Engineer: A tryptophan stands out in the largely helical site on our target, a DUF2938 domain-containing protein from Cytophaga hutchinsonii.

The target is: MFLHLNALKSNSMDIIKTVSASAGGTSLMSLFSYLISDSKHKNFREPEILGELIKRVLPDISKQQANISGWILHYGVGTVFTAVYDQIWEKTSVKPNIKSGAVLGALSGLVGIAVWRATIALHPKPPVKDYDAYYKHLLLAHIFFGIAAAGAYKKTTDIQGAQYEKNHNE

The starting 70-residue minibinder is: DVKKTIIEALEEMKQFAEDMIDELEKILEEAASSDDDSEDEEEKVFFALLFLPIFKNMRTLFRKLIKKLQ

Co-folded model of the target and the binder:
């Protein structure tokens, strides 16, 4: 029974851990992206870029509505990444820690580069010559994302474990 | 300048959390005043109860960080 429960548990996504990991990861990534955008005098701010893309599809929304929609999509994409992280952390021997968070974050950064290249191909604006800097930004930002996501995921796991023990004392 | 940029990012993330809290609390208020027992209504209430603490914690964290930097 005890070992069976552990095996069966590995087949489902934990929504609370996944969303908490996204909240932590996306927030730290956003802070980094705002700092880099200011430092480089370029717009690398994901919620602003996403809000602009949403407004192009829905031109009648206000600037404020576009901004909140950009944030919703930004955290939503973060949740897609942490849903994958949840499956890896639950289904394999890999534990949520700084090392695995950084590695998963780096892999997510490569995916982010691919998605950005696809977005540019669909967007009518000309490419920026300084794309090497932006790709380095995407990689580093997602490494921070992965580390913070791992931290938030582990903290949520620990909280859930403590709550379970209080509720099921024998 | 760096400090101002950090505060700007934190204010925007705090505002996002506040907007999500407002929407989730509206769902709970409508459910409390409604006779609607549909599966859709129960699902909305379930998600609101699940996610509301997360967004409240985010708001608290961002508010505290902003205060420290000011």
């Amino acid at each position: 029974m005890f070992l069976h429960l552990n095996a069966l548990k590995s087949n489902s996504m934990d929504i609370i851990k996944t969303v908490s990991a996204s909240a932590g990861g996306t927030s730290l990534m956003s802070l980094f992206s705002y700092l880099i955008s200011d430092s480089k005098h370029k717009n690398f701010r994901e919620p602003e870029i996403l809000g602009e893309l949403i407004k192009r599809v829905l031109p009648d929304i206000s600037k404020q509505q576009a901004n909140i929609s950009g944030w919703i999509l930004h955290y939503g994409v973060g949740t897609v990444f942490t849903a994958v992280y949840d499956q890896i952390w639950e289904k394999t021997s890999v534990k949520p820690n700084i090392k695995s968070g950084a590695v998963l974050g780096a892999l997510s950064g490569l995916v982010g580069i691919a998605v950005w290249r696809a977005t540019i191909a669909l967007h009518p604006k000309p490419p920026v010559k300084d794309y090497d800097a932006y790709y380095k930004h995407l990689l580093l930002a997602h490494i921070f994302f992965g580390i913070a996501a791992a931290g938030a995921y582990k903290k949520t796991t620990d909280i859930q474990g403590a709550q379970y023990e209080k509720n099921h004392n024998e | 300048d760096v400090k101002k940029t950090i505060i700007e990012a934190l204010e925007e993330m705090k505002q996002f959390a506040e907007d999500m809290i407002d929407e989730l609390e509206k769902i709970l208020e409508e459910a409390a005043s409604s006779d609607d027992d549909s599966e859709d209504e129960e699902e909305k209430v379930f998600f609101a109860l699940l996610f509301l603490p997360i967004f409240k914690n985010m708001r608290t964290l961002f508010r505290k960080l902003i205060k420290k930097l000011q």

Analyst: That is target Trp71, which meets the binder's first helix. Every structure and effect here comes from comparing computed models, with nothing measured. Each design mutates the template, the best binder so far.

Engineer: Binder Asp1, in a loop, grazes target Asp38. Does Asp1 to Tyr strengthen the binder's hold?

Analyst: No, predicted binding gets weaker. The pose is uncertain, and so marginal a contact hardly explains the loss.

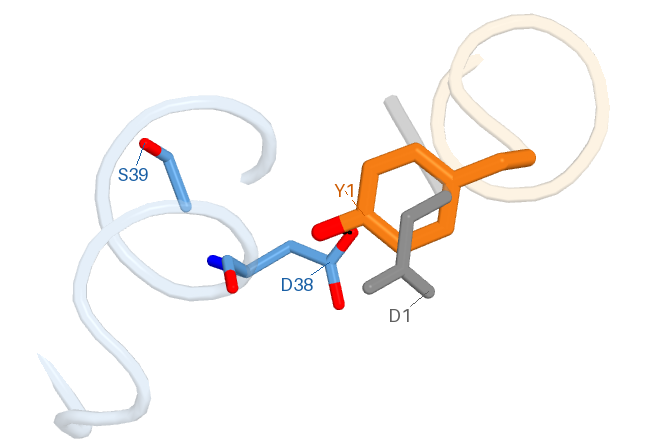
Asp1 to Tyr near target Asp38 and Ser39, with the old side chain gray, the new one orange and target residues blue. Dashes in these pictures mark polar contacts in a single prediction; a bond that most other predictions lack is treated as absent in the text.

Engineer: Phe16, in the first helix, nestles against target Trp71, Ile72 and Tyr75. With Phe16 to Tyr, would binding get stronger?

Analyst: No, it is predicted to weaken sharply, with no reliable pose. This greasy patch probably accommodates an added hydroxyl poorly.

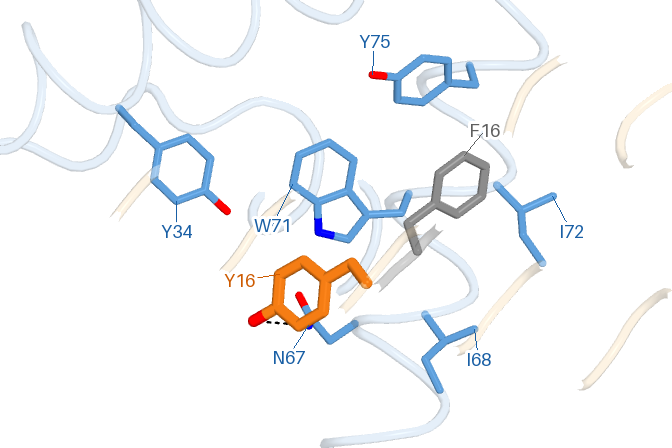
Phe16 to Tyr among target Ile68, Trp71, Ile72 and Tyr75.

Engineer: Leu50, in the second helix, rests on target Ile16. Say whether Leu50 to Ile hurts or helps.

Analyst: Neither, in the prediction. Isoleucine only brushes target Ile15, binder Phe51 leaves that residue, and binder Glu12 loses its hydrogen bond to target Trp71. Those losses apparently cost little. Leucine stays.

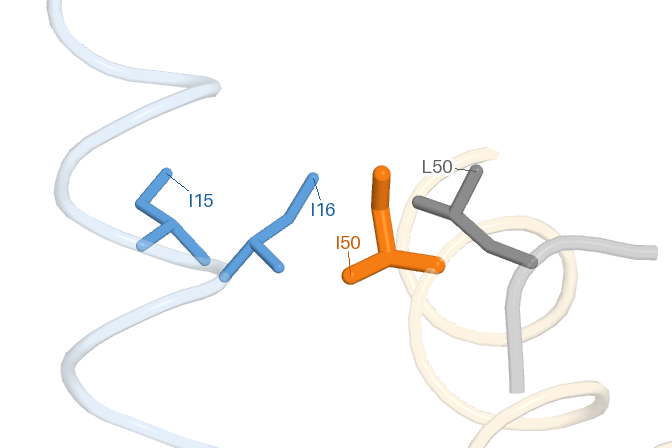
Leu50 to Ile beside target Ile15 and Ile16.

Engineer: Glu12, in the first helix, lies against target Tyr34 and Trp71 and hydrogen-bonds to both, near the target's like-charged Glu48. How would you classify Glu12 to Trp?

Analyst: Strongly detrimental to predicted affinity, with no dependable pose. The bulky ring probably cannot reproduce glutamate's hydrogen bonds.

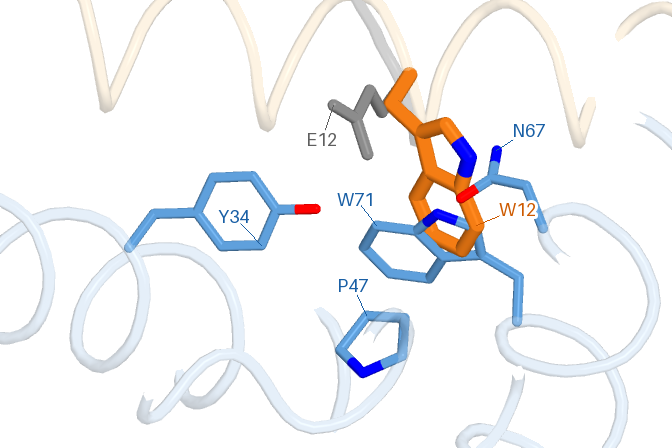
Glu12 to Trp, laid onto the template's pose, near target Tyr34 and Trp71.

Engineer: Does Phe16 to Gly, at the ring lying against target Trp71, Ile72 and Tyr75, strengthen the hold?

Analyst: No, modelled binding gets far weaker and the placement is unclear. Glycine removes the ring's packing and may also loosen the helix.

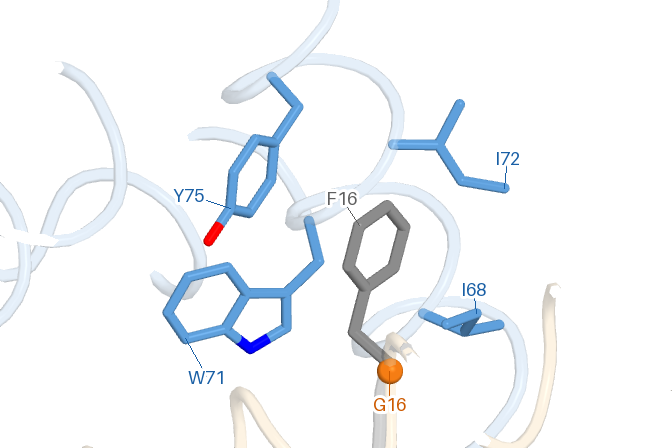
Phe16 to Gly, laid onto the template's pose, near target Trp71, Ile72 and Tyr75.

Engineer: Met58, in the second helix, contacts target Ala23 and Tyr75. If the binder carried Met58 to Ala, would it bind more strongly?

Analyst: No, binding is expected to weaken. No trustworthy pose emerges, but alanine is presumably too short to reach those residues.

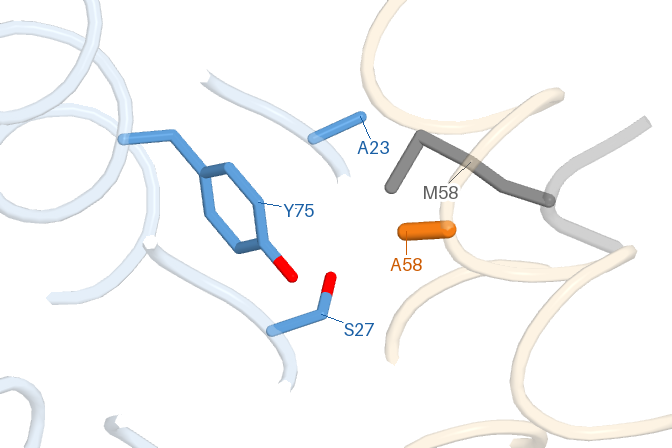
Met58 to Ala near target Ala23, Ser27 and Tyr75.

Engineer: Ile54, a turn earlier, sits on target Val19. Does Ile54 to Val hurt or help?

Analyst: Neither, as modelled. Valine just skims target Ile16 and Val19, suggesting that bulk matters little here. The template is unchanged.

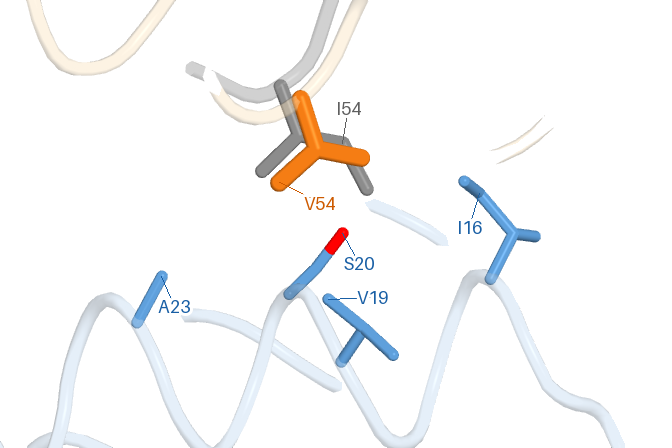
Ile54 to Val near target Ile16 and Val19.

Engineer: Ala9, in the first helix, lies against target Tyr34. Is Ala9 to Ile enhancing, neutral or detrimental?

Analyst: Severely detrimental in the prediction, leaving the pose unresolved. The helices probably approach too closely for a large branched side chain.

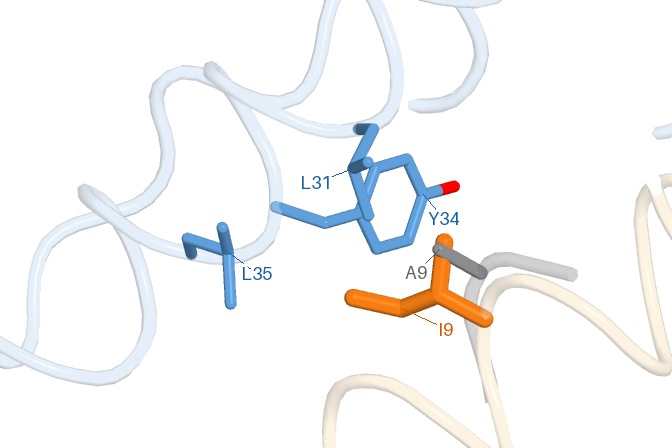
Ala9 to Ile facing target Leu31, Tyr34 and Leu35.

Engineer: Ile6, in the same helix, touches target Leu35. Does Ile6 to Leu strengthen the hold?

Analyst: Yes, it strengthens predicted binding. Leucine reaches target Leu31 as well as Leu35. Branching farther from the backbone may suit both the helix and this hydrophobic surface. Leu6 joins the template.

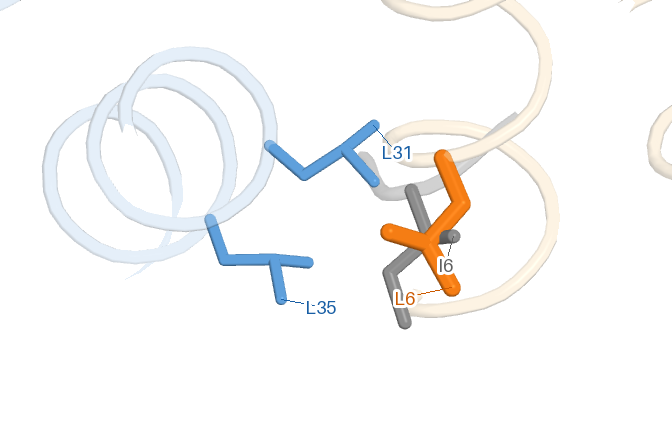
Ile6 to Leu beside target Leu31 and Leu35.

Engineer: Back to Ile54, on target Val19. Would Ile54 to Thr make binding stronger?

Analyst: Yes, it is computed to get stronger, and Thr54 is carried forward. Threonine still rests on Val19, so the contacts don't explain the gain. Since similarly sized valine is neutral, the hydroxyl may matter, though the templates differ.

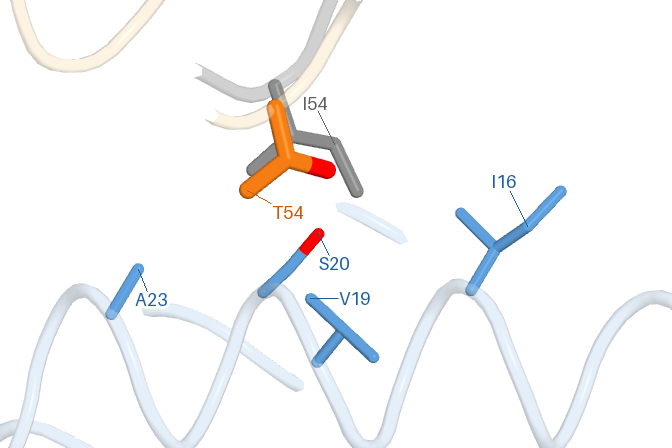
Ile54 to Thr near target Val19, Ser20 and Ala23.

Engineer: Leu6 now lies on target Leu31 and Leu35. Say whether Leu6 to Asn hurts or helps.

Analyst: It hurts predicted binding badly, and the pose becomes uncertain. A short polar amide is probably a poor partner for those leucines.

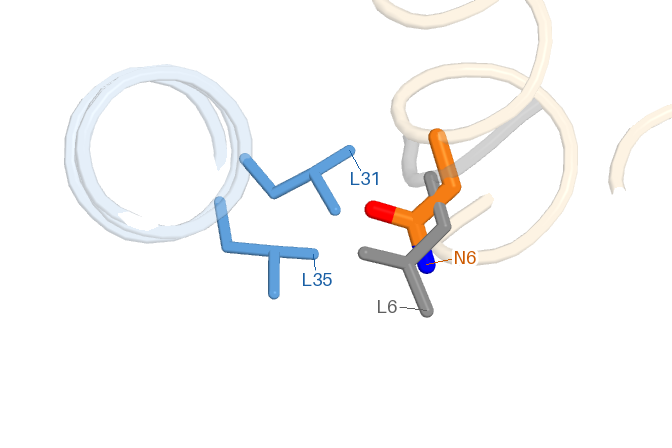
Leu6 to Asn beside target Leu31 and Leu35.

Engineer: Phe51, in the second helix, contacts target Val19. Classify the effect of Phe51 to Leu.

Analyst: Enhancing for modelled affinity, so Leu51 enters the template. It keeps the Val19 contact. A smaller aliphatic group may fit more easily, though the contacts alone don't show why.

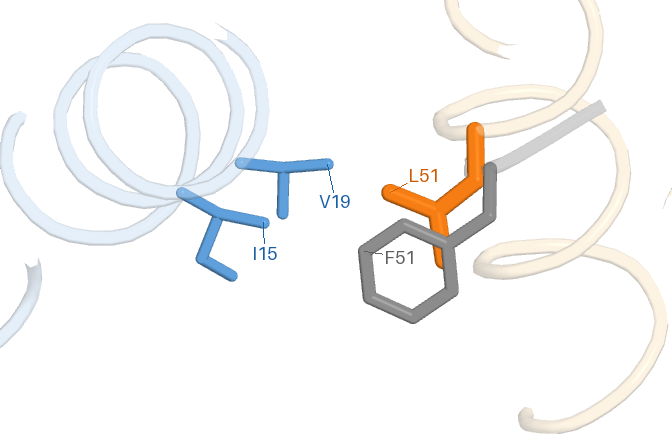
Phe51 to Leu near target Ile15 and Val19.

Engineer: Asp19, in the first helix, only brushes target Ile68. Does Asp19 to Phe strengthen the hold?

Analyst: Yes, predicted binding strengthens. The ring settles on target Ile68 and Ile72, while binder Leu50 gains contact with target Ser12. Covering those isoleucines with a nonpolar ring instead of a charge is the likely benefit. The template takes Phe19.

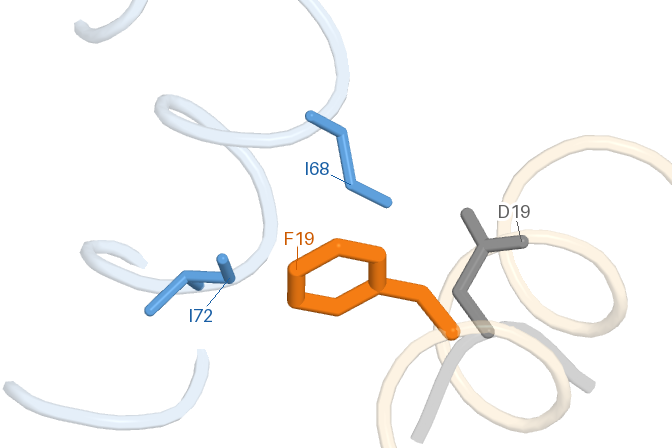
Asp19 to Phe beside target Ile68 and Ile72.

Engineer: Glu43, in the second helix, has no lasting contact with the target. With Glu43 to Ile, would binding get stronger?

Analyst: No, it is expected to stay about the same. Isoleucine finds no steady partner either, probably being too far away. Glutamate stays.

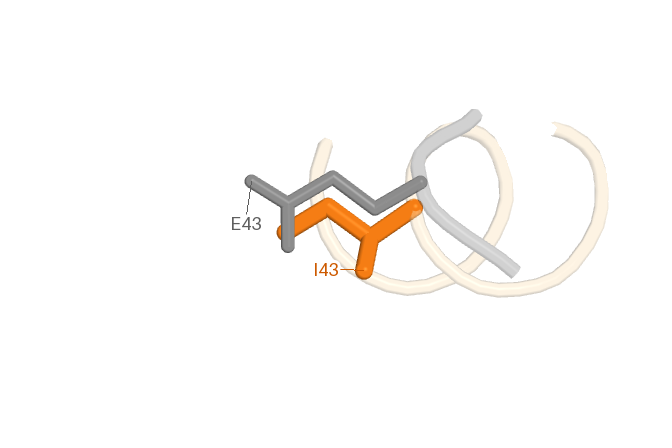
Glu43 to Ile, with no target residue close enough to draw.

Engineer: Leu10, in the first helix, leans on target Leu31. Does Leu10 to Tyr hurt or help?

Analyst: Neither, by prediction. Tyrosine keeps that contact, although binder Phe62 loses target Ser27. The position seems to tolerate a ring without profiting, and Leu10 remains.

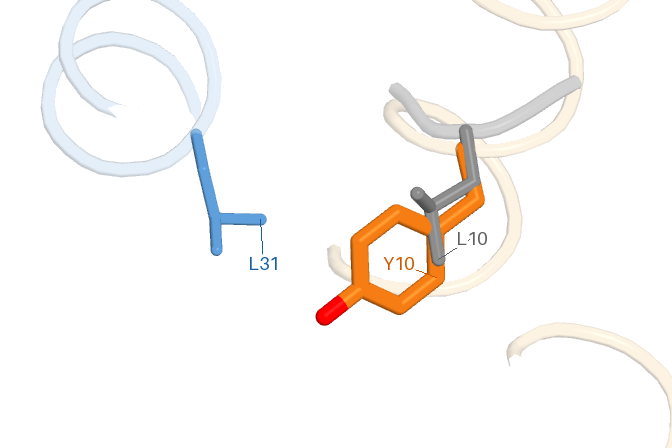
Leu10 to Tyr beside target Leu31.

Engineer: Take Leu6 again, against target Leu31 and Leu35. How would you classify Leu6 to Glu?

Analyst: Detrimental to computed affinity. Glutamate keeps only Leu35, and binder Leu50 loses target Ser12. Charge probably suits this patch poorly, though glutamate's longer carbon stem may preserve packing that asparagine cannot.

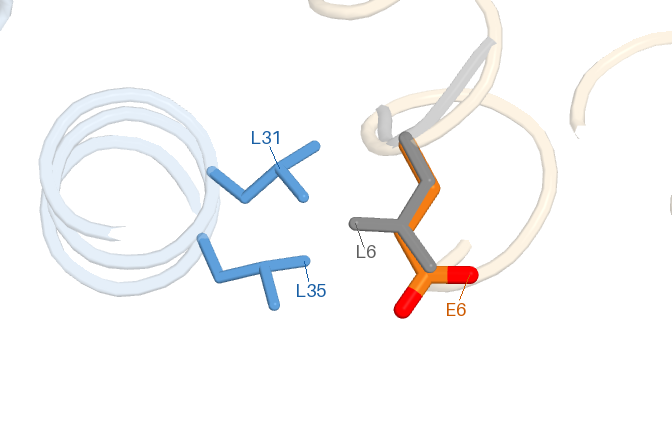
Leu6 to Glu beside target Leu31 and Leu35.

Engineer: Phe46, in the second helix, covers target Leu8 and Ser12. Does Phe46 to Tyr strengthen the hold?

Analyst: No, predicted binding stays roughly where it was. Tyrosine merely grazes Ser12, so close packing here may contribute little. The template keeps Phe46.

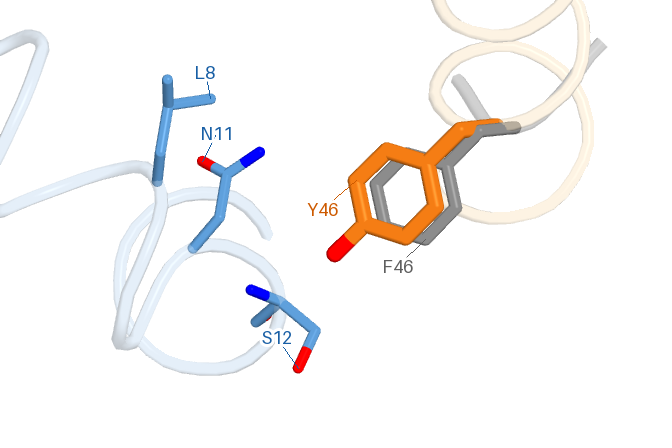
Phe46 to Tyr near target Leu8, Asn11 and Ser12.

Engineer: If the binder carried Leu6 to Met, at that same contact with target Leu31 and Leu35, would binding get stronger?

Analyst: No, modelled binding stays about the same, and leucine is retained. Methionine contacts only Leu35, as isoleucine does, so reaching Leu31 is unlikely to be leucine's whole advantage. A nonpolar chain unbranched near the backbone may matter more.

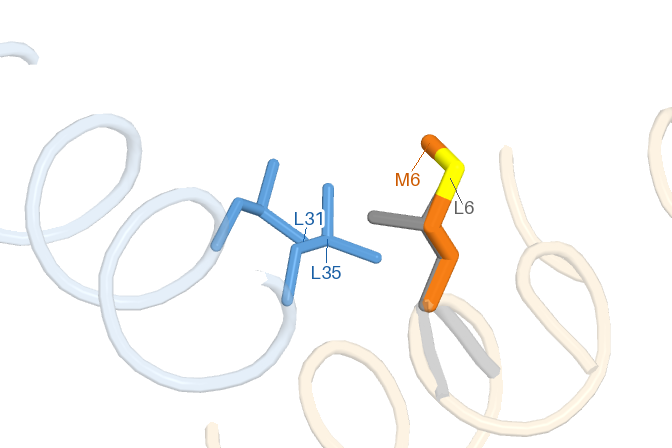
Leu6 to Met beside target Leu31 and Leu35.

Engineer: Glu12 still touches and hydrogen-bonds to target Tyr34 and Trp71, close to target Glu48. Say whether Glu12 to Ile hurts or helps.

Analyst: It greatly hurts predicted binding. Isoleucine touches both rings but cannot hydrogen-bond to them. Binder Glu8 loses its salt bridge to target Arg45, and binder Phe19 and Leu50 lose target Ile72 and Ser12, respectively. Binder Met20 gains packing on target Ile72, as does binder Thr54 on target Val19. Together with the tryptophan design, this suggests that glutamate's hydrogen bonds outweigh any repulsion from Glu48.

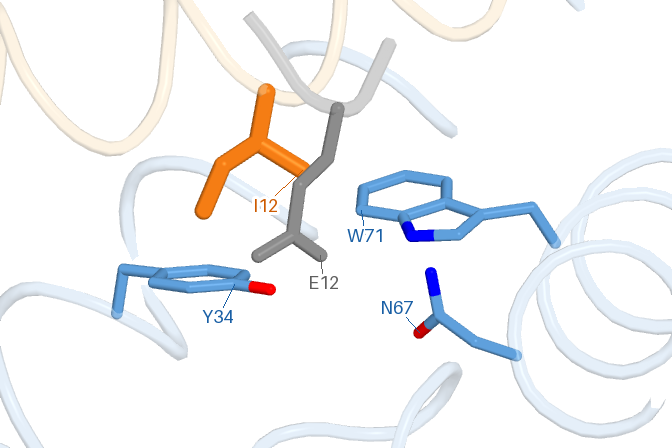
Glu12 to Ile near target Tyr34, Asn67 and Trp71.

Engineer: Which design comes out best overall?

Analyst: The one combining Ile6 to Leu, Asp19 to Phe, Phe51 to Leu and Ile54 to Thr. Its interface is confidently modelled, and its predicted binding is far better than the starting design's.

Its sequence is: DVKKTLIEALEEMKQFAEFMIDELEKILEEAASSDDDSEDEEEKVFFALLLLPTFKNMRTLFRKLIKKLQ

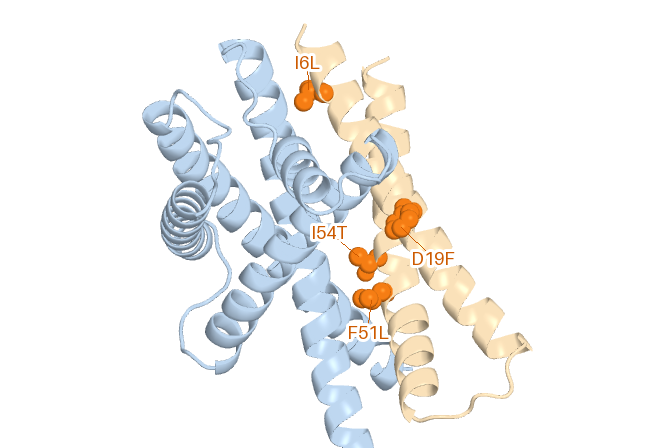
The whole final complex, with the target pale blue, the binder pale orange and the mutated side chains as orange spheres.

Engineer: What does this target want from a binder?

Analyst: The predictions favor a largely hydrophobic face with precisely placed polar contacts. On the binder's first helix, they favor Glu12 hydrogen-bonding to target Tyr34 and Trp71, Phe16 against target Trp71 and Tyr75, and Phe19 over target Ile68 and Ile72. Binder position 9 does best small, and position 6 with leucine or methionine. Binder Thr5 and Glu8 pair with target Asp38 and Arg45, though no mutation tests them.

On the second helix, the predictions favor Met58 reaching target Ala23 and Tyr75, with leucine at 51 and threonine at 54 near target Val19. Binder positions 46 and 50 tolerate conservative swaps. The models argue against asparagine or glutamate at 6, bulk at 9, hydrophobic replacements at 12, hydroxylating or removing the ring at 16, trimming 58 to alanine, and tyrosine at 1.